# Nanobody swaps against a DUF1330 protein from Cytophagales

The target was a DUF1330 domain-containing protein from Cytophagales: MSAGLERQKNLSFCLAGSSTNDLFQLTPRPMVYYTQVLFVVDGQEAIFESFEDQVLPFLSQYNGELLYRVRPPRSAVLATSFGYPYEIHLVSFPTLADFEAYRDNPQRLAYLPLKEQSIARVLLIEGKAL

Starting nanobody, numbered sequentially along the chain: QVQLVESGGGLVQAGDSLRVSCAGSGFNFEYSIMGWFRQAPGKEREFVASISILGRANYADSVRGRFTISRDNAESMMYLQMNSLKPEDTAVYYCAALVGDWFDGRNPEDYDYWGQGTQVTVSS

Co-folded model of the target and the binder:
Amino acid sequence: MSAGLERQKNLSFCLAGSSTNDLFQLTPRPMVYYTQVLFVVDGQEAIFESFEDQVLPFLSQYNGELLYRVRPPRSAVLATSFGYPYEIHLVSFPTLADFEAYRDNPQRLAYLPLKEQSIARVLLIEGKAL
Amino acid sequence: QVQLVESGGGLVQAGDSLRVSCAGSGFNFEYSIMGWFRQAPGKEREFVASISILGRANYADSVRGRFTISRDNAESMMYLQMNSLKPEDTAVYYCAALVGDWFDGRNPEDYDYWGQGTQVTVSS
């Protein structure tokens, strides 16, 4: 921390994620959301699936949630300037610390060579609900 | 306790070579993207090079062809061989570690751990 860049932390209120019209209580939503648009190396789909099968079950151990996982057919992509994703994921964690614990789990980390072998690129978006 | 300790900086003349090193401890070095960044006086910290967990290197355009990043997972060491040094390469060079796989290692804001830096000065 002292000698380097601090990872940006976002605290946000998310009115769209709360009960509507709760006028006597405004509750902040410190959830962290990640969208991953995943592009898989041609012919490495089985390795990618093996990686996903091993690591996605770890999400719930850290209060994480897989909100969406889609594998769009090419015809569902109506316009693109960066290609055709293999999968798109949306995940959430209650806190940044929960995400970091999931990320740093030694059992999960041991599978990362499969990810590097199979994933060509990722568009990663960190977000917060408004 | 995580530590990243750079070494090998110094004063050299334009055209010289220099090798800087980074010793990592207290984290999963072999499952981290490792990176080199630099900061010249009055400028923002900029990306120099990164190396993936499988050893795939990425370079800033300004150093491609002159600099080589490498890693030794057994010794938890990362290296930057800097050839054909120019006065423009003068900066403090920082070792950085990004645990896991959620970021691509080009953005300094994504790195988890940083060293204290080693000064490289290239005189004309």

All structures and outcomes here were model predictions, and none was tested at the bench.

## CDR3 and CDR2 along the target's helices

Step 1 was p.Asp101Glu in CDR3. Asp101 formed salt bridges with target Arg108 and Lys115, rested against Leu112 and Lys115, and made a backbone hydrogen bond to Lys115. With this swap, predicted affinity rose, and the variant became the incumbent. Glu101 kept everything but the hydrogen bond, while binder Val99 gained a backbone bond to target Arg103. The longer side chain may have let the loop settle differently.

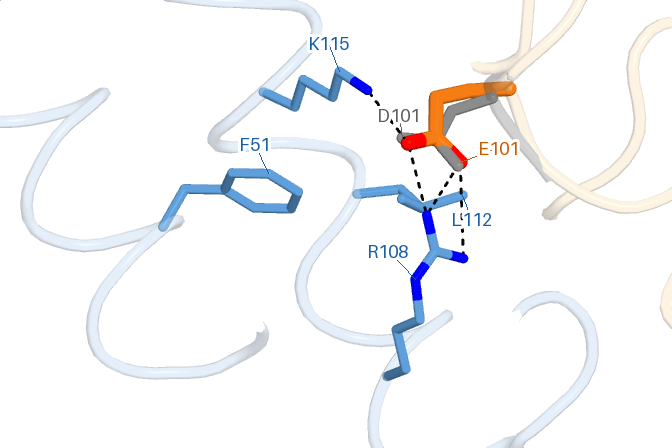
The p.Asp101Glu swap (old side chain gray, new orange) with target Arg108, Leu112 and Lys115 (blue). These views use one predicted model apiece and draw its polar contacts as dashes; the text goes by what most predictions agree on, which may be fewer bonds.

Step 2 was p.Leu54Ala in CDR2, where Leu54 lay against target Pro113 and Glu116, its backbone bonding to the latter. Modelled affinity stood far below the incumbent's. No reliable pose emerged; alanine was probably too short to cover the proline.

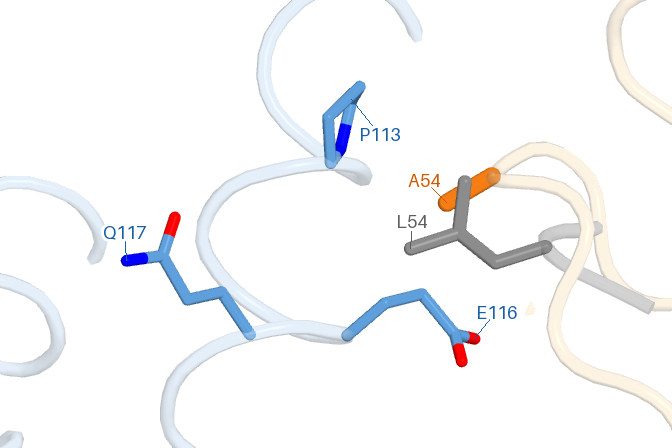
The p.Leu54Ala swap with target Pro113, Glu116 and Gln117.

Step 3, p.Phe103Leu, replaced a CDR3 ring that touched target Phe99 and Leu124. Against the incumbent, the variant lost heavily on predicted affinity. It could not be placed with confidence, leaving no contacts to explain why another hydrophobic residue fared so poorly.

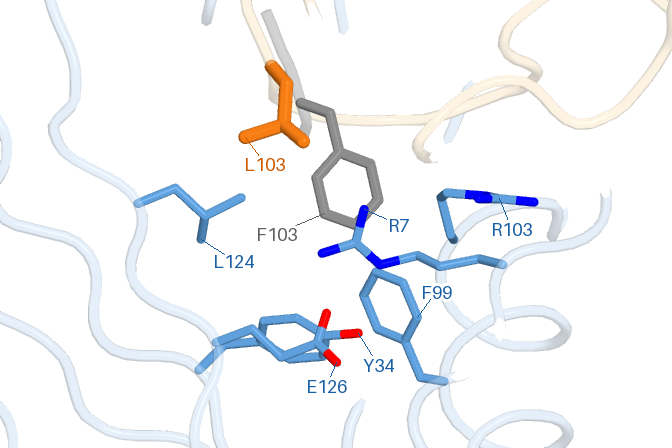
The p.Phe103Leu swap, overlaid on the earlier pose, with target Tyr34, Phe99 and Leu124.

Step 4 was p.Asn28Tyr + p.Val99Glu. Asn28 in CDR1 touched target Leu109, and Val99 in CDR3 touched target Asp104 and Leu109 besides bonding to Arg103. The pair badly hurt predicted binding, leaving the pose uncertain. Glutamate may have been repelled by target Asp104, but neither swap was tried alone.

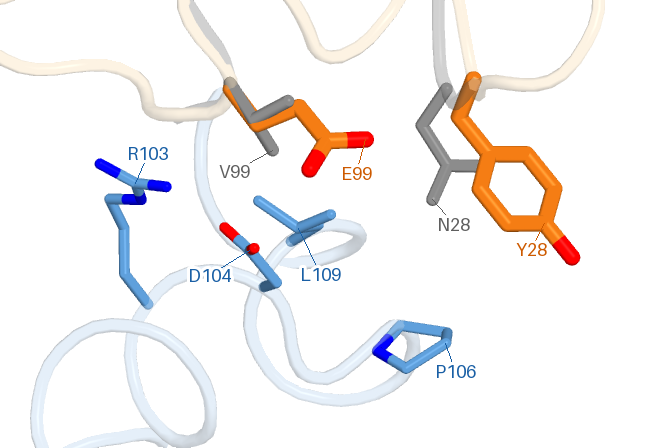
The p.Asn28Tyr + p.Val99Glu swaps, overlaid on the earlier pose, with target Arg103, Asp104 and Leu109.

Step 5 was p.Ile53Asp + p.Pro108Ala. Ile53 in CDR2 sat on target Leu112 and Pro113, with a backbone bond to Glu116; Pro108 in CDR3 had no lasting contact. The variant was predicted to associate far less readily than the incumbent and had no dependable pose. Charge on a hydrophobic patch was a plausible cause, though losing the proline could also have loosened CDR3.

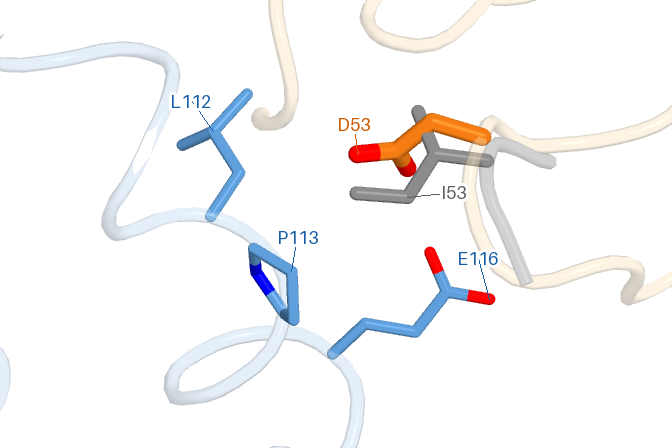
The p.Ile53Asp swap, overlaid on the earlier pose, with target Leu112, Pro113 and Glu116.

Step 6 was p.Val99Phe + p.Asp112Tyr, both in CDR3. Val99 met target Arg103, Asp104 and Leu109, while Asp112 paired with target Arg103 near the like-charged Glu100. In the model, the combination seemed to hurt binding severely. The pose was unresolved; two added rings may have crowded this area, but the blame could not be divided.

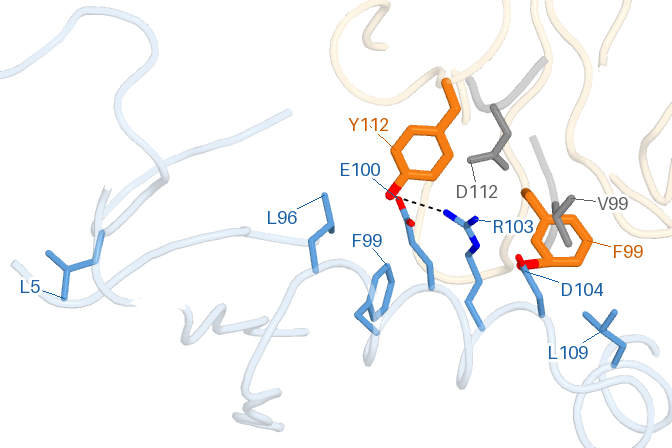
The p.Val99Phe + p.Asp112Tyr swaps with target Glu100, Arg103, Asp104 and Leu109.

Step 7, p.Ile53Phe, changed only the isoleucine lying on target Leu112 and Pro113. With it, computed affinity fell sharply. No convincing pose remained, suggesting that this patch needed a particular shape as well as hydrophobicity.

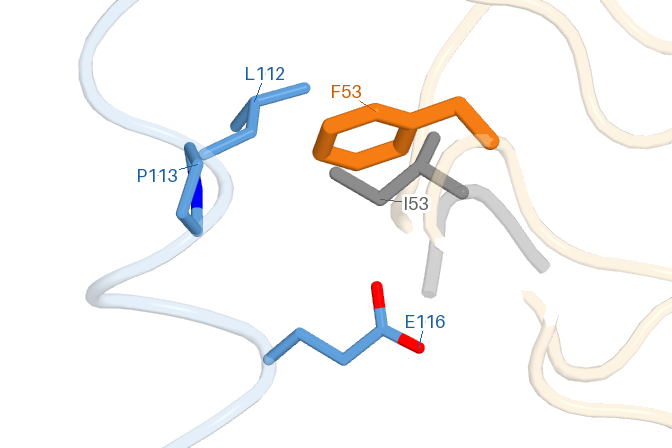
The p.Ile53Phe swap with target Leu112, Pro113 and Glu116.

## The far end of CDR3

Step 8 was p.Tyr111Glu, at a binder position with no persistent target contact. Predicted affinity stood about level with the incumbent's, and the swap was not kept. Glu111 found no partner either, which probably explained the indifference.

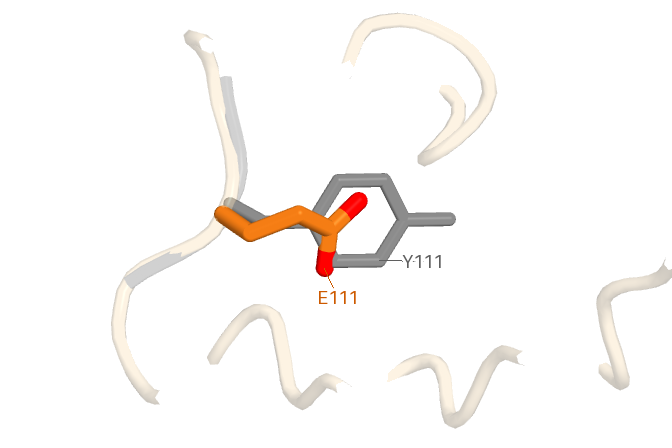
The p.Tyr111Glu swap, with no target residue near enough to draw.

Step 9, p.Asp110Tyr, changed the neighbouring residue, also without a regular partner. The variant beat the incumbent on predicted affinity and replaced it. Tyr110 made no stable contact, so the effect was presumably indirect. Binder Trp102 picked up target Arg103. Binder Glu101 gained a backbone bond to target Lys115, but lost its Arg108 salt bridge and its packing against Leu112 and Lys115, and approached the like-charged Glu116. These mixed changes did not clearly explain the gain.

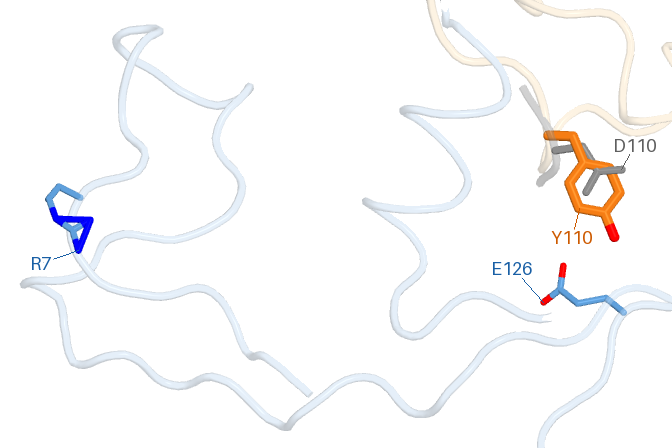
The p.Asp110Tyr swap with target Arg7 and Glu126.

## The helical face around target Leu112

Step 10, p.Glu101Asp, shortened the glutamate whose backbone now bonded to target Lys115, near Glu116. It greatly hurt predicted binding, and no trustworthy pose was found. The direction agreed with step 1, so the extra reach apparently mattered in this version of the loop.

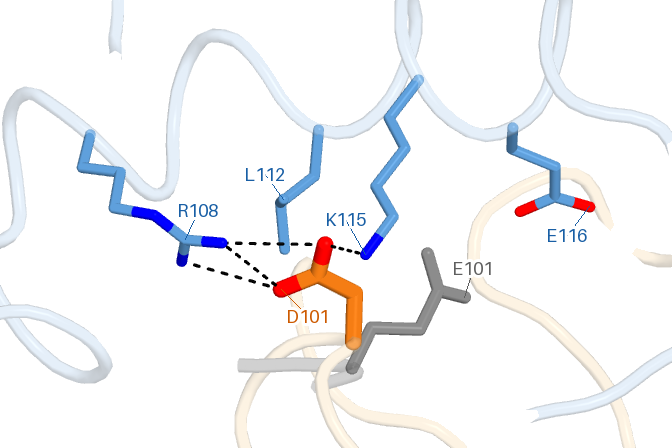
The p.Glu101Asp swap with target Arg108, Leu112, Lys115 and Glu116.

Step 11 was p.Ile53Lys, with Ile53 still resting on target Leu112 and Pro113. The variant was expected to associate much less readily than the incumbent. Its placement was uncertain; nearby target Glu116 apparently could not compensate for putting a charge on nonpolar surface.

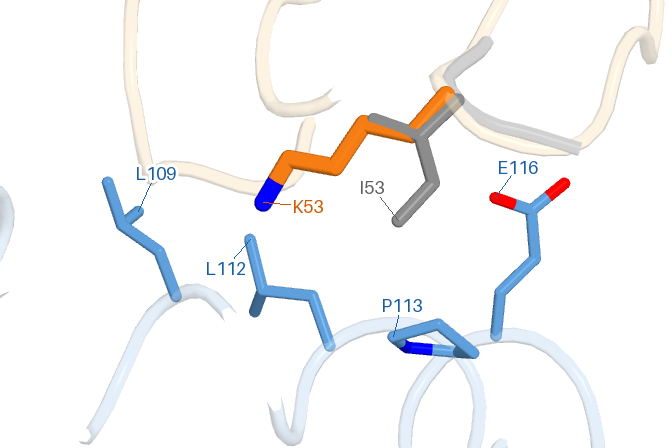
The p.Ile53Lys swap, overlaid on the earlier pose, with target Leu112, Pro113 and Glu116.

Step 12 repeated p.Ile53Phe over target Leu112 and Pro113, now in the Tyr110 background. Again it seemed to hurt modelled binding badly, with no settled pose. Every replacement tried here was consistent with a need for a compact aliphatic side chain.

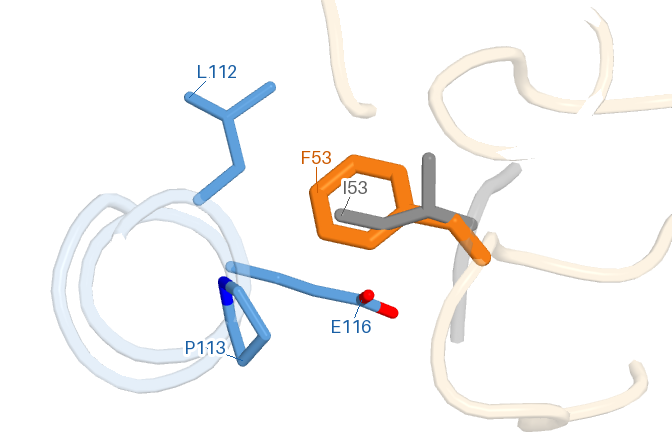
The p.Ile53Phe swap beside target Leu112, Pro113 and Glu116.

## CDR3 between the strands and helices

Step 13, p.Phe103Gly, removed the ring that by then touched target Tyr34, Phe99 and Leu124. Predicted affinity rose, making this the incumbent. Gly103 only grazed target Lys115, Val122 and Leu124, and the pose moved. Binder Tyr31 traded target Ala110 for Leu112, binder Val99 replaced Trp102 against target Arg103, and binder Gly100 gained a backbone bond to target Arg108. Since leucine had fared badly in an earlier background, glycine's backbone freedom seemed a likelier reason than size alone.

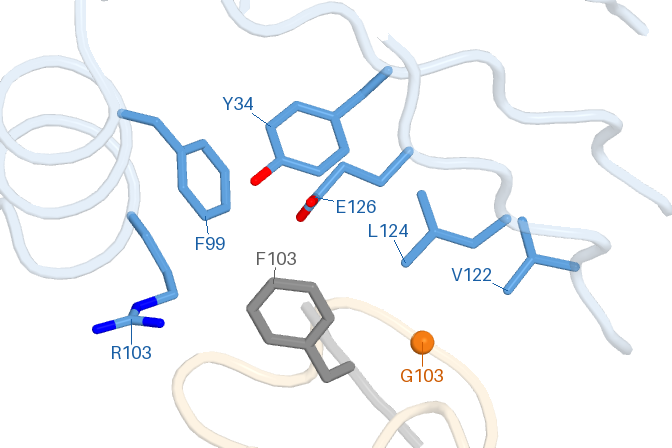
The p.Phe103Gly swap with target Tyr34, Phe99, Val122 and Leu124.

Step 14 was the reversion p.Tyr110Asp. Tyr110 now leaned on target Leu124 and hydrogen-bonded to its backbone. Computed affinity stood above the incumbent's, and the swap was kept. Asp110 still touched Leu124, without the bond. Binder Trp102 regained target Arg103, and binder Asp104 bonded to the backbone of target Val122, while binder Asn28 and Glu101 stopped packing against target Leu109 and Lys115, respectively. With Gly103 present, the smaller residue perhaps let the loop fit the strand better.

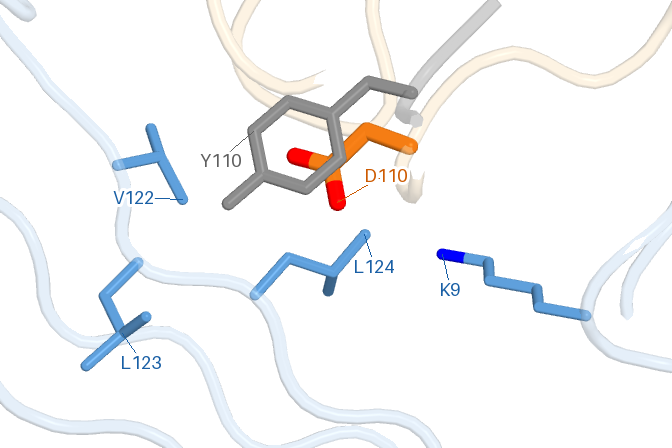
The p.Tyr110Asp swap with target Lys9, Val122 and Leu124.

Step 15 was p.Glu101Asp + p.Asp112Asn. Glu101 touched target Leu112, made a backbone bond to Lys115 and sat near Glu116; Asp112 formed a salt bridge with target Arg103. The variant won on predicted affinity and became the incumbent. Asp101 kept the packing and backbone bond, escaped Glu116 and paired with target Arg108 and Lys115, whereas Asn112 had no lasting partner.

The pose shifted too. Binder Tyr31 left target Leu112 and hydrogen-bonded to target Asp104 and the Arg103 backbone; binder Val99 lost its packing against Arg103, and Gly100 its bond to Arg108. Releasing position 112 may have let aspartate fit where it had not in step 10, but the background had changed and neither swap was isolated in it.

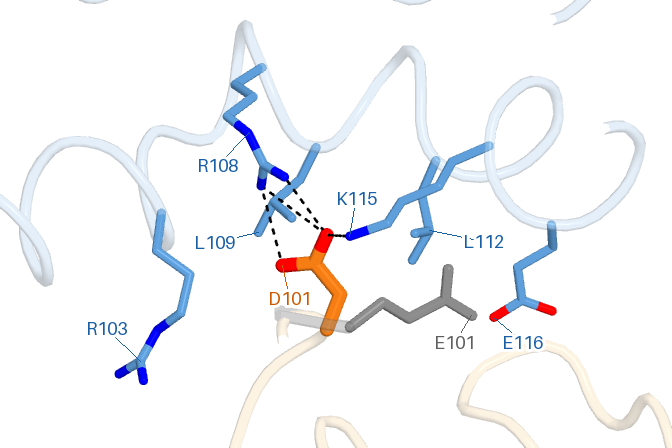
The p.Glu101Asp swap among target Arg108, Leu112, Lys115 and Glu116.

Step 16, p.Trp102Phe, shrank the ring nestled among target Tyr34, Gln36, Phe99, Tyr102, Arg103 and Leu124. It hurt predicted binding severely. Phe102 kept target Phe99, Arg103 and Leu124 and added Arg108, but missed the rest. In the altered pose, binder Asp101 settled against target Lys115, and binder Tyr31 lost target Arg103 and Asp104. The smaller ring probably could not span the pocket.

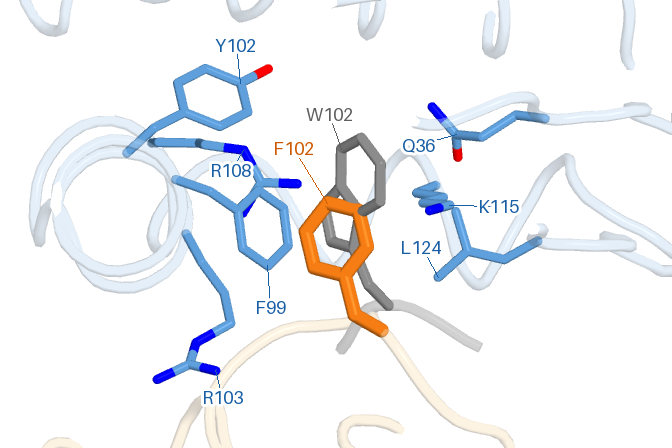
The p.Trp102Phe swap with target Gln36, Phe99, Tyr102, Arg103 and Leu124.

## The interface as a whole

The best design came from step 15. After the reversions it differed from the start only by p.Phe103Gly + p.Asp112Asn, yet it was predicted to bind far better, with a confidently modelled interface.

Final sequence: QVQLVESGGGLVQAGDSLRVSCAGSGFNFEYSIMGWFRQAPGKEREFVASISILGRANYADSVRGRFTISRDNAESMMYLQMNSLKPEDTAVYYCAALVGDWGDGRNPEDYNYWGQGTQVTVSS

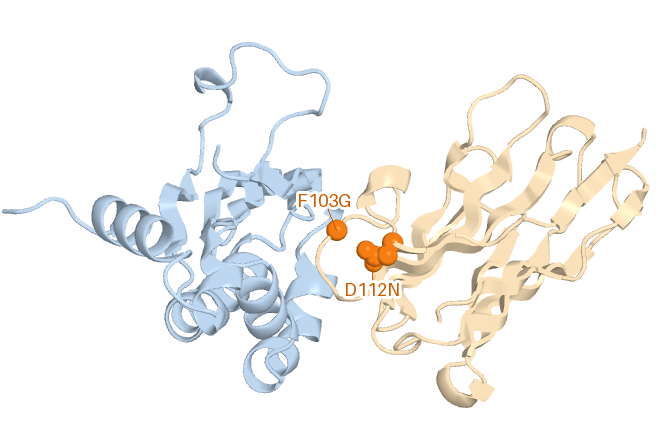
The final complex, with the target pale blue, the binder pale orange and side chains differing from the start as orange spheres.

The predictions favored tryptophan at binder position 102, filling the pocket between strands and helices, and the aliphatic Ile53 and Leu54 over target Leu112 and Pro113, with CDR2 hydrogen bonds holding target Glu116. The best design had an acid at binder 101 facing target Arg108 and Lys115, though the preferred length depended on the surrounding loop. Flexible glycine suited binder 103, and neutral asparagine was accepted at 112 alongside Asp101. Binder Tyr31 on target Asp104, and binder Asp104 and Asn107 on target Arg121, added polar contacts but were never varied.

The predictions disfavored charge or a ring at binder 53, trimming 54 or 102, leucine at 103, and both double swaps that replaced Val99. Preferences at binder 101 and 110 reversed as CDR3 changed, so they held only for the loop in which they were computed.